Biochemist: An aspartate sits in a loop beside helical leucines and alanines on our target, a putative quinol monooxygenase from Rhizobium. We start from these sequences.

Target: MVRLKIHPGKLDEFKRIAADSIRVAREKDTGTIRYDIFLNDNETEAVVYEEFANPAARLEHLANLDGNVAGMLAIVDMQAVVSF

Nanobody binder: QVQLQESGGGLVQAGGSLRLSCTTSGLVDDIAFLSWFRQAPGEEREFVGAIFVLRGSTDYADSVKGRFTISRDNAKNTFYLQMNSLKTEDTAVYYCAALLAYATSPNEPYLYWGQGTQVTVSS

The two are predicted to dock like this:
């Protein structure tokens, strides 16, 4: 689980990149089990739930996202969320 | 874990050039994405550019396209930001960051940051 804080004024851009990233995962990934993005109630933060069959599946996912990784990092603050 | 160390910052006149270095160590084979960010006082952090390790492709913020170039020396585990035609607006602390392809343990973060290097562009 990854937590994102959306930069002020970037909500519409975030939504476009998020929607495209979900489409890419659905259409191009072969080993992605889950890739869901949820906004909080006031649309200032998002949570990404991601699950991959193995490490190679995550590498495939990152490669398929291509420029969307850079685009997202430009408009959010990313926190690593550690789960047990 | 990954450690990142930036170097090469300093004072430079507008129109000048500067090259930043980011040396990576630790679990460097797990890095998928290497990037540069910058932050001016009182401003939010701004993406500058990145290299996707697996594909070797680069991407840049519009504000720096054509002026900044990212390159990598795999033998030295170092990547660079060549900054040309510098403007006073480029004044910031520059950070490198590494995004891991996967976590090697349940509690390991995916994203690692350097401590930053100051770039000051005088008019």
């Amino acid at each position: 689980m990854v937590r994102l804080k959306i930069h002020p004024g970037k909500l519409d851009e975030f939504k476009r990149i998020a929607a495209d990233s979900i489409r890419v995962a659905r259409e191009k990934d072969t080993g992605t089990i889950r890739y869901d993005i949820f906004l909080n109630d006031n649309e200032t933060e998002a949570v990404v739930y991601e699950e991959f069959a193995n490490p190679a599946a995550r590498l495939e996912h990152l490669a398929n996202l291509d420029g969307n990784v850079a685009g997202m990092l430009a408009i959010v603050d990313m926190q690593a969320v550690v789960s047990f | 874990q990954v450690q990142l160390q930036e170097s090469g910052g300093g004072l430079v006149q507008a129109g000048g050039s500067l090259r930043l270095s980011c040396t990576t160590s630790g679990l460097v084979d797990d890095i998928a994405f290497l990037s540069w960010f910058r932050q001016a006082p009182g401003e939010e952090r701004e993406f500058v550019g990145a290299i996707f390790v697996l594909r070797g492709s680069t991407d840049y913020a519009d504000s720096v396209k054509g002026r900044f170039t990212i390159s990598r020396d795999n033998a030295k585990n170092t990547f660079y930001l060549q900054m040309n035609s510098l403007k006073t607006e480029d004044t910031a602390v520059y950070y490198c960051a590494a995004l891991l392809a996967y976590a090697t343990s349940p509690n390991e973060p995916y994203l690692y940051w350097g401590q930053g290097t100051q770039v000051t562009v005088s008019s």

What is the evidence?

Structural biologist: Every structure and binding effect here is computed, not measured. Numbering runs sequentially along each chain, with no antibody scheme. Each trial mutates the running best nanobody and is compared with it.

Biochemist: Is Leu54Pro, in CDR2, predicted to bind less well than the starting design?

Structural biologist: No, better, so it stays. Proline only grazes target Leu59, where leucine rested, and binder Arg55 loosens against target Ala63. The contacts don't explain the gain; perhaps proline stiffens the loop in a useful shape.

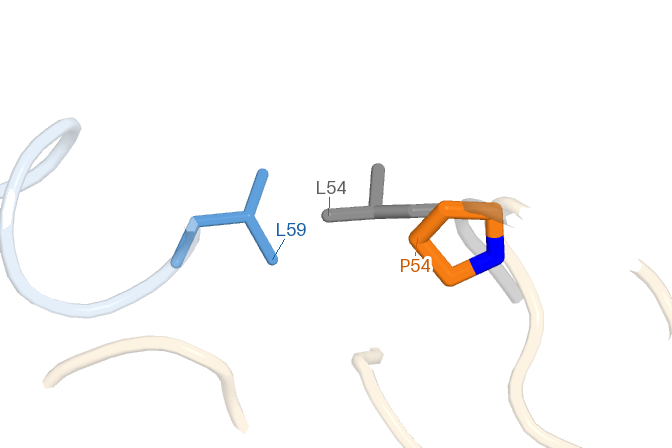
Leu54Pro near target Leu59, with the old side chain gray, the new one orange and target residues blue. The close-ups each come from a single predicted structure, whose polar contacts are dashed; the discussion ignores those that don't recur across predictions.

Biochemist: What is the expected affinity change for Ser57Arg, also in CDR2?

Structural biologist: An increase, and we keep it. Serine hardly reaches target Asp66, whereas arginine lies against it and forms a salt bridge, probably supplying a polar partner it lacked.

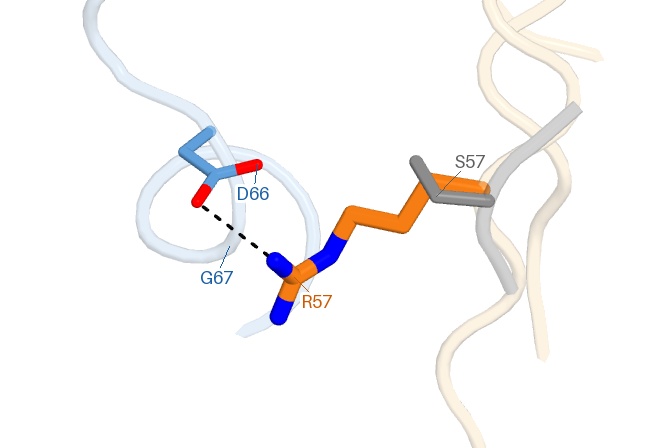
Ser57Arg with target Asp66 and Gly67.

Biochemist: What's Phe52Met + Ala101Ile, in CDR2 and CDR3, likely to do to binding?

Structural biologist: Likely diminish it. Methionine keeps phenylalanine's contact with target Ala63 but loses target Leu62. Isoleucine adds target Pro55 and retains the backbone hydrogen bond to target Arg58. Either mutation could be responsible.

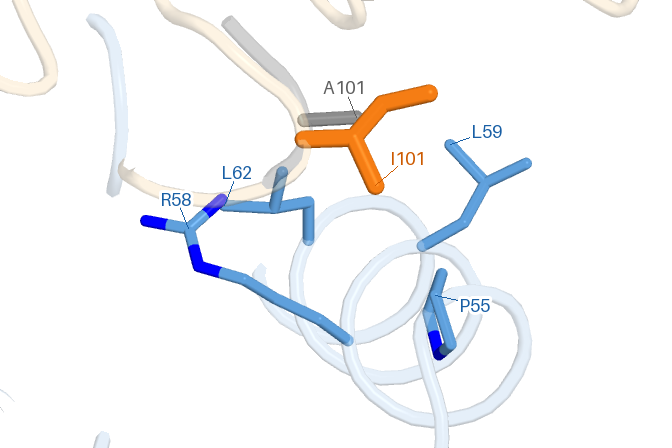
Ala101Ile with target Pro55, Arg58, Leu59 and Leu62.

Biochemist: With Pro54Leu, does the modelled binder become less sticky?

Structural biologist: Yes, far less. Proline's touch on target Leu59 is light, yet with leucine the complex cannot be placed reliably. That fits a role in loop shape.

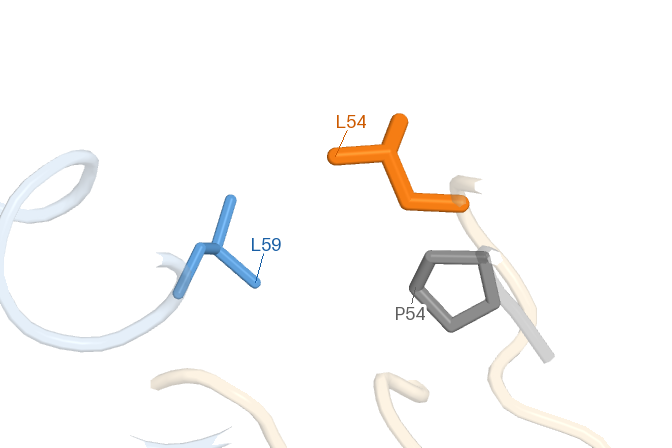
Pro54Leu beside target Leu59.

Biochemist: Is Arg55Trp, in CDR2, predicted to bind less well than the running best?

Structural biologist: Yes, less well, although tryptophan rests on target Ala63, which arginine merely brushes. The contacts leave this unexplained; the large ring may be too bulky here.

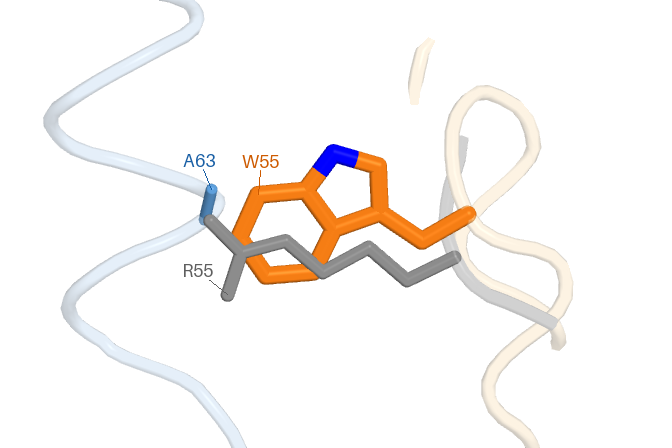
Arg55Trp beside target Ala63.

Biochemist: What affinity change is expected for Asp59His + Ala101Leu, in CDR2 and CDR3?

Structural biologist: A large increase, and both carry forward. Like aspartate, histidine contacts target Ala70, but it also leans on and hydrogen-bonds to target Asp66, which binder Phe33 and Phe52 now reach too. Leucine keeps alanine's backbone bond to target Arg58. This trial alone cannot divide the credit.

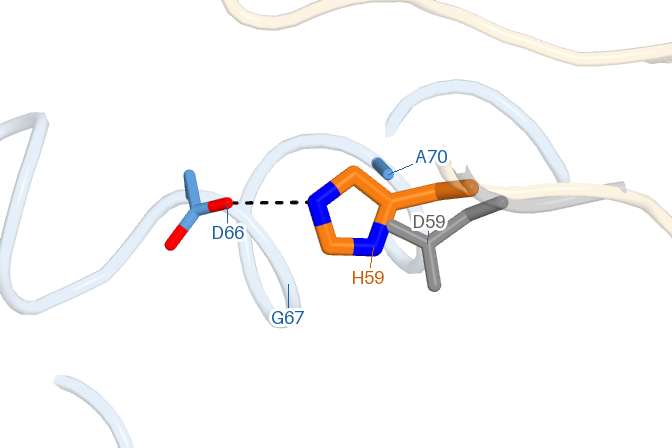
Asp59His with target Asp66, Gly67 and Ala70.

Biochemist: What's Arg57Ser likely to do to binding?

Structural biologist: Likely nothing, so arginine stays. A hydrogen bond replaces the salt bridge to target Asp66. With binder His59 engaging that carboxylate, the charge seems dispensable.

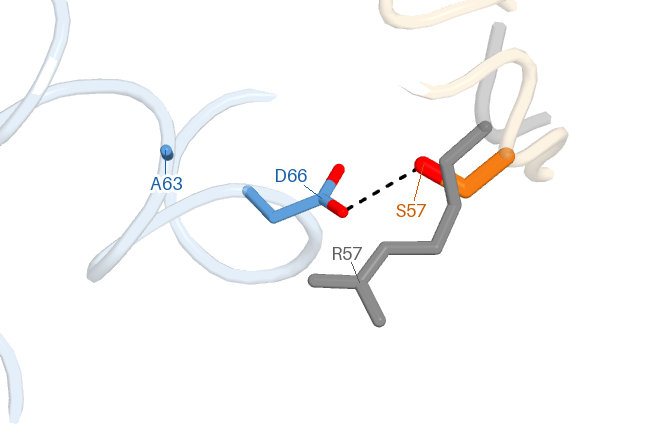
Arg57Ser with target Ala63 and Asp66.

Biochemist: Does His59Asp make the binder less sticky in the prediction?

Structural biologist: Yes, much less. Aspartate still meets target Ala70, but this position and binder Phe33 and Phe52 all lose target Asp66. That isolates histidine's value: it can donate a hydrogen bond where another carboxylate would probably be repelled.

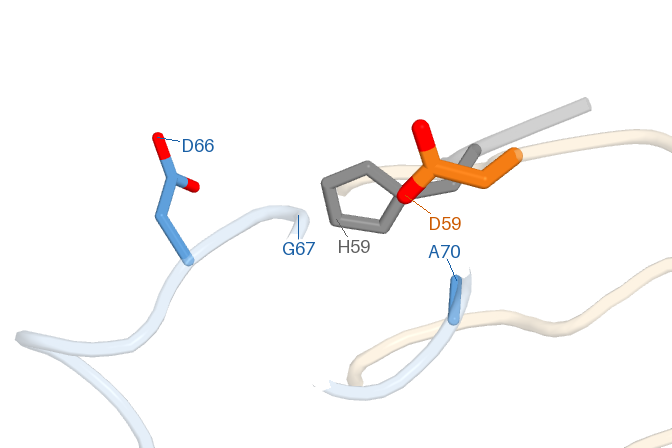
His59Asp with target Asp66, Gly67 and Ala70.

Biochemist: Is Arg57Ser + Leu101Ala + Asn107Glu + Pro109Arg predicted to bind less well?

Structural biologist: No, better, and it becomes the running best. In CDR3, Pro109 had no steady contact, but arginine lies along the target's Glu50, Phe52 and Arg58. It forms a salt bridge and a hydrogen bond to the backbone with Glu50, perhaps offsetting the like charge of Arg58. Binder Ala101 gains target Leu59, while position 107 makes no lasting contact either way. Binder Ser57 hydrogen-bonds to target Asp66, and binder Arg55 takes over the salt bridge. No mutation can claim the gain alone.

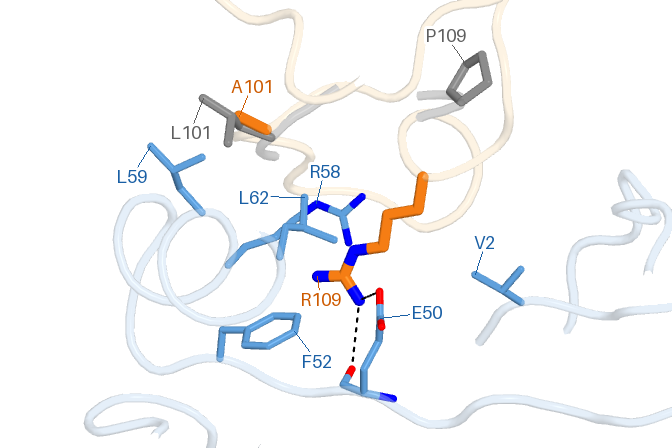
Pro109Arg and Leu101Ala, with the old binder laid onto the new pose, near target Val2, Glu50, Phe52, Arg58, Leu59 and Leu62.

Biochemist: What is the expected affinity change for Pro54Ser + His59Asp?

Structural biologist: A large decrease, with no trustworthy pose to inspect. It removes both the proline near target Leu59 and the histidine on target Asp66, so serine's own effect is unknown.

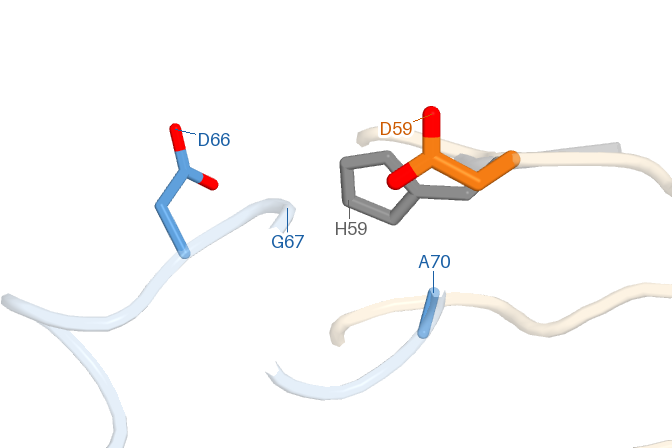
His59Asp near target Asp66, Gly67 and Ala70.

Biochemist: What's Ser57Thr + His59Asp likely to do to binding?

Structural biologist: Likely diminish it greatly. Both positions lose their hydrogen bonds to target Asp66, which threonine scarcely touches, and binder Phe33 and Phe52 lose that residue too.

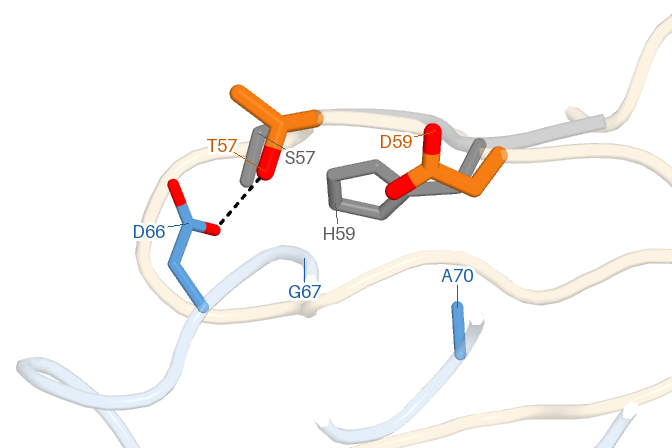
His59Asp and Ser57Thr with target Asp66, Gly67 and Ala70.

Biochemist: With His59Asp alone, is the modelled binder less sticky?

Structural biologist: Yes, far less. Aspartate keeps target Ala70 but loses target Asp66 and Gly67, and even binder Ser57 drops its hydrogen bond. This mutation could account for both preceding losses without help.

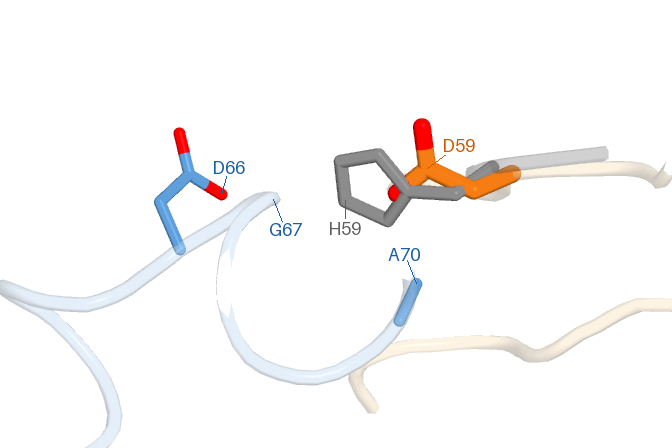
His59Asp alongside target Asp66, Gly67 and Ala70.

Biochemist: Is Arg109Trp predicted to bind less well than the running best?

Structural biologist: Yes, less well. Tryptophan shifts to target Met1 and Val2, abandoning target Glu50, Phe52 and Arg58. Hydrophobic contact apparently cannot replace arginine's pairing with the glutamate.

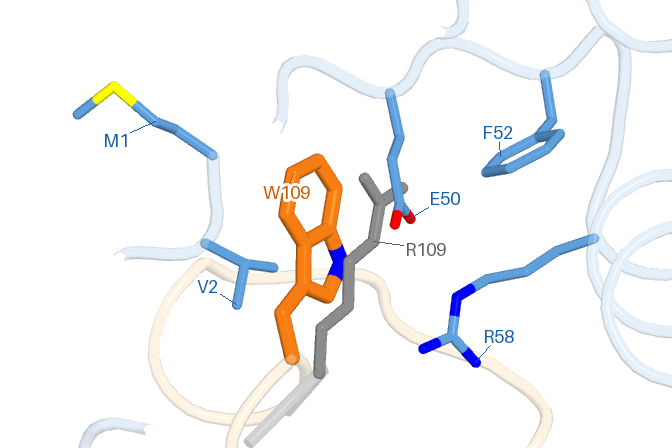
Arg109Trp with target Met1, Val2, Glu50, Phe52 and Arg58.

Biochemist: What affinity change is expected for Phe52Gly + Leu111Pro, in CDR2 and CDR3?

Structural biologist: A large decrease. Binder Phe52 covers target Leu59, Leu62, Ala63 and Asp66, and glycine holds none of them. Proline keeps leucine's contact with target Met78 but loses target Leu73. Both remove hydrophobic contact, so either or both may be to blame.

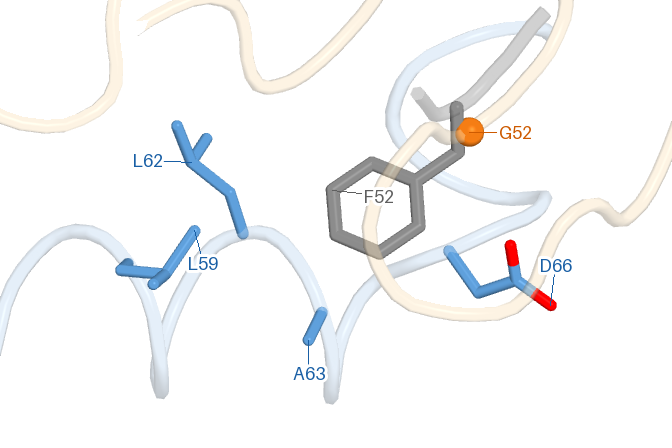
Phe52Gly with target Leu59, Leu62, Ala63 and Asp66.

Biochemist: What's Arg55His likely to do to binding?

Structural biologist: Likely nothing, so arginine remains. Histidine gives up the salt bridge to target Asp66 and the hydrogen bond to target Ala63's backbone. Those bonds seem to add little.

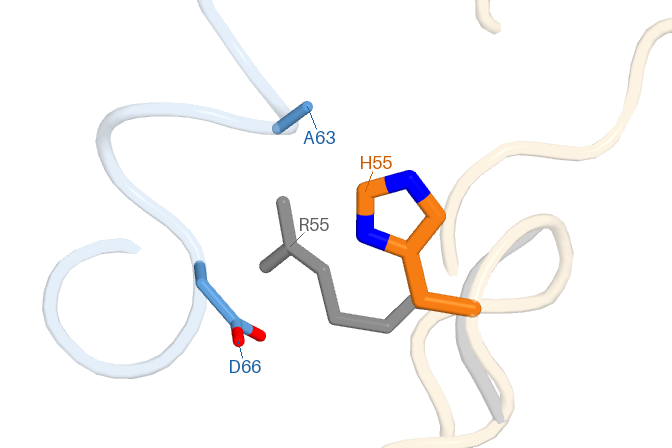
Arg55His with target Ala63 and Asp66.

Biochemist: With Phe33His, in CDR1, is the binder predicted to be less sticky?

Structural biologist: Yes, less sticky. Histidine keeps target Val69 but no longer reaches target Asp66. The smaller, more polar ring may fill this spot less well.

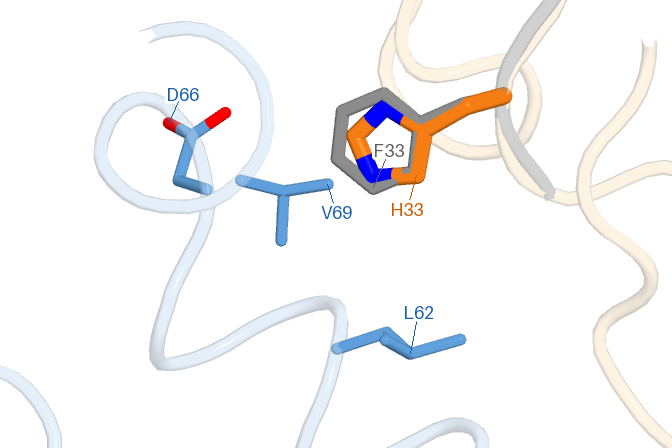
Phe33His with target Leu62, Asp66 and Val69.

Biochemist: Is Phe33Tyr + Ala101Leu + Ala103Pro + Tyr110Phe predicted to bind less well?

Structural biologist: Yes, less well, even though binder Tyr33 adds hydrogen bonds to target Asp66. In CDR3, Leu101 and Pro103 preserve the alanines' contacts around target Arg58. Binder Phe110, however, retains only target Ala80, losing tyrosine's contacts with target Val2, Met78 and Gln79 and its hydrogen bonds to the backbone of target Arg3 and Gln79. The cause cannot be singled out here.

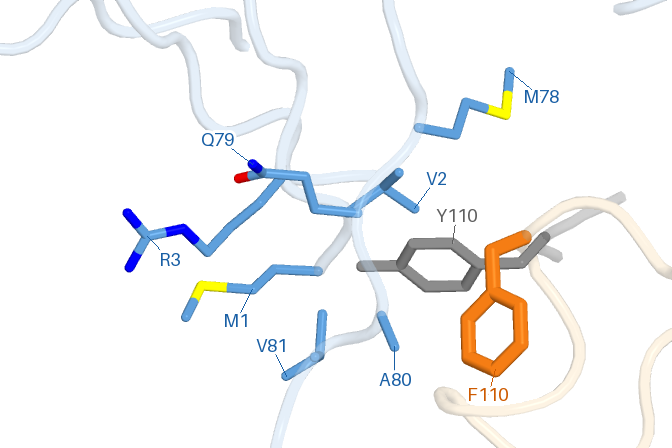
Tyr110Phe with target Met1, Val2, Arg3, Met78, Gln79, Ala80 and Val81.

Biochemist: What is the expected affinity change for Tyr110Phe alone?

Structural biologist: A decrease. The ring touches target Val2, Ala80 and Val81, but the hydrogen bonds to target Arg3 and Gln79 vanish. Tyrosine's hydroxyl probably anchors it to that backbone.

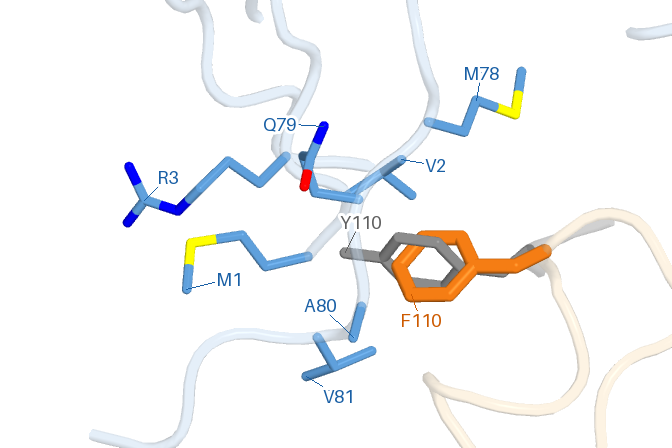
Tyr110Phe near target Met1, Val2, Arg3, Met78, Gln79, Ala80 and Val81.

Biochemist: Which design comes out best overall?

Structural biologist: The one from the ninth trial, which differs from the start by Leu54Pro + Asp59His + Asn107Glu + Pro109Arg. It is predicted to bind far better than the start, with a confidently modelled interface.

Best design: QVQLQESGGGLVQAGGSLRLSCTTSGLVDDIAFLSWFRQAPGEEREFVGAIFVPRGSTHYADSVKGRFTISRDNAKNTFYLQMNSLKTEDTAVYYCAALLAYATSPEERYLYWGQGTQVTVSS

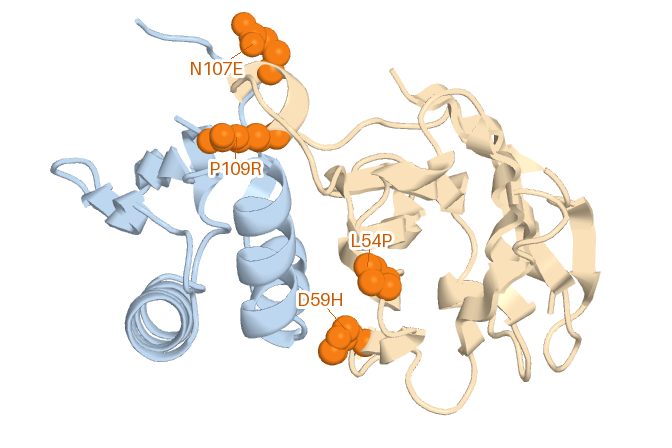
The whole final complex, with the target pale blue, the binder pale orange and side chains that differ from the start as orange spheres.

Biochemist: So what does this target want from a binder?

Structural biologist: Above all, the predictions favor histidine at binder position 59, hydrogen-bonding to target Asp66. With that in place, serine or arginine serves at binder position 57, and arginine or histidine at 55. Proline is preferred at 54, perhaps for loop shape.

They also favor phenylalanine at binder position 33, against target Val69, and, less certainly, phenylalanine at 52 and leucine at 111 over the target's hydrophobic side chains. In CDR3, the backbone at 100 and 101 holds target Arg58, arginine at 109 pairs with target Glu50, and tyrosine at 110 bonds to the target's backbone.

In the binder, they argue against aspartate at 59, leucine at 54, tryptophan at 55 or 109, histidine at 33, and removing the hydroxyl at 110.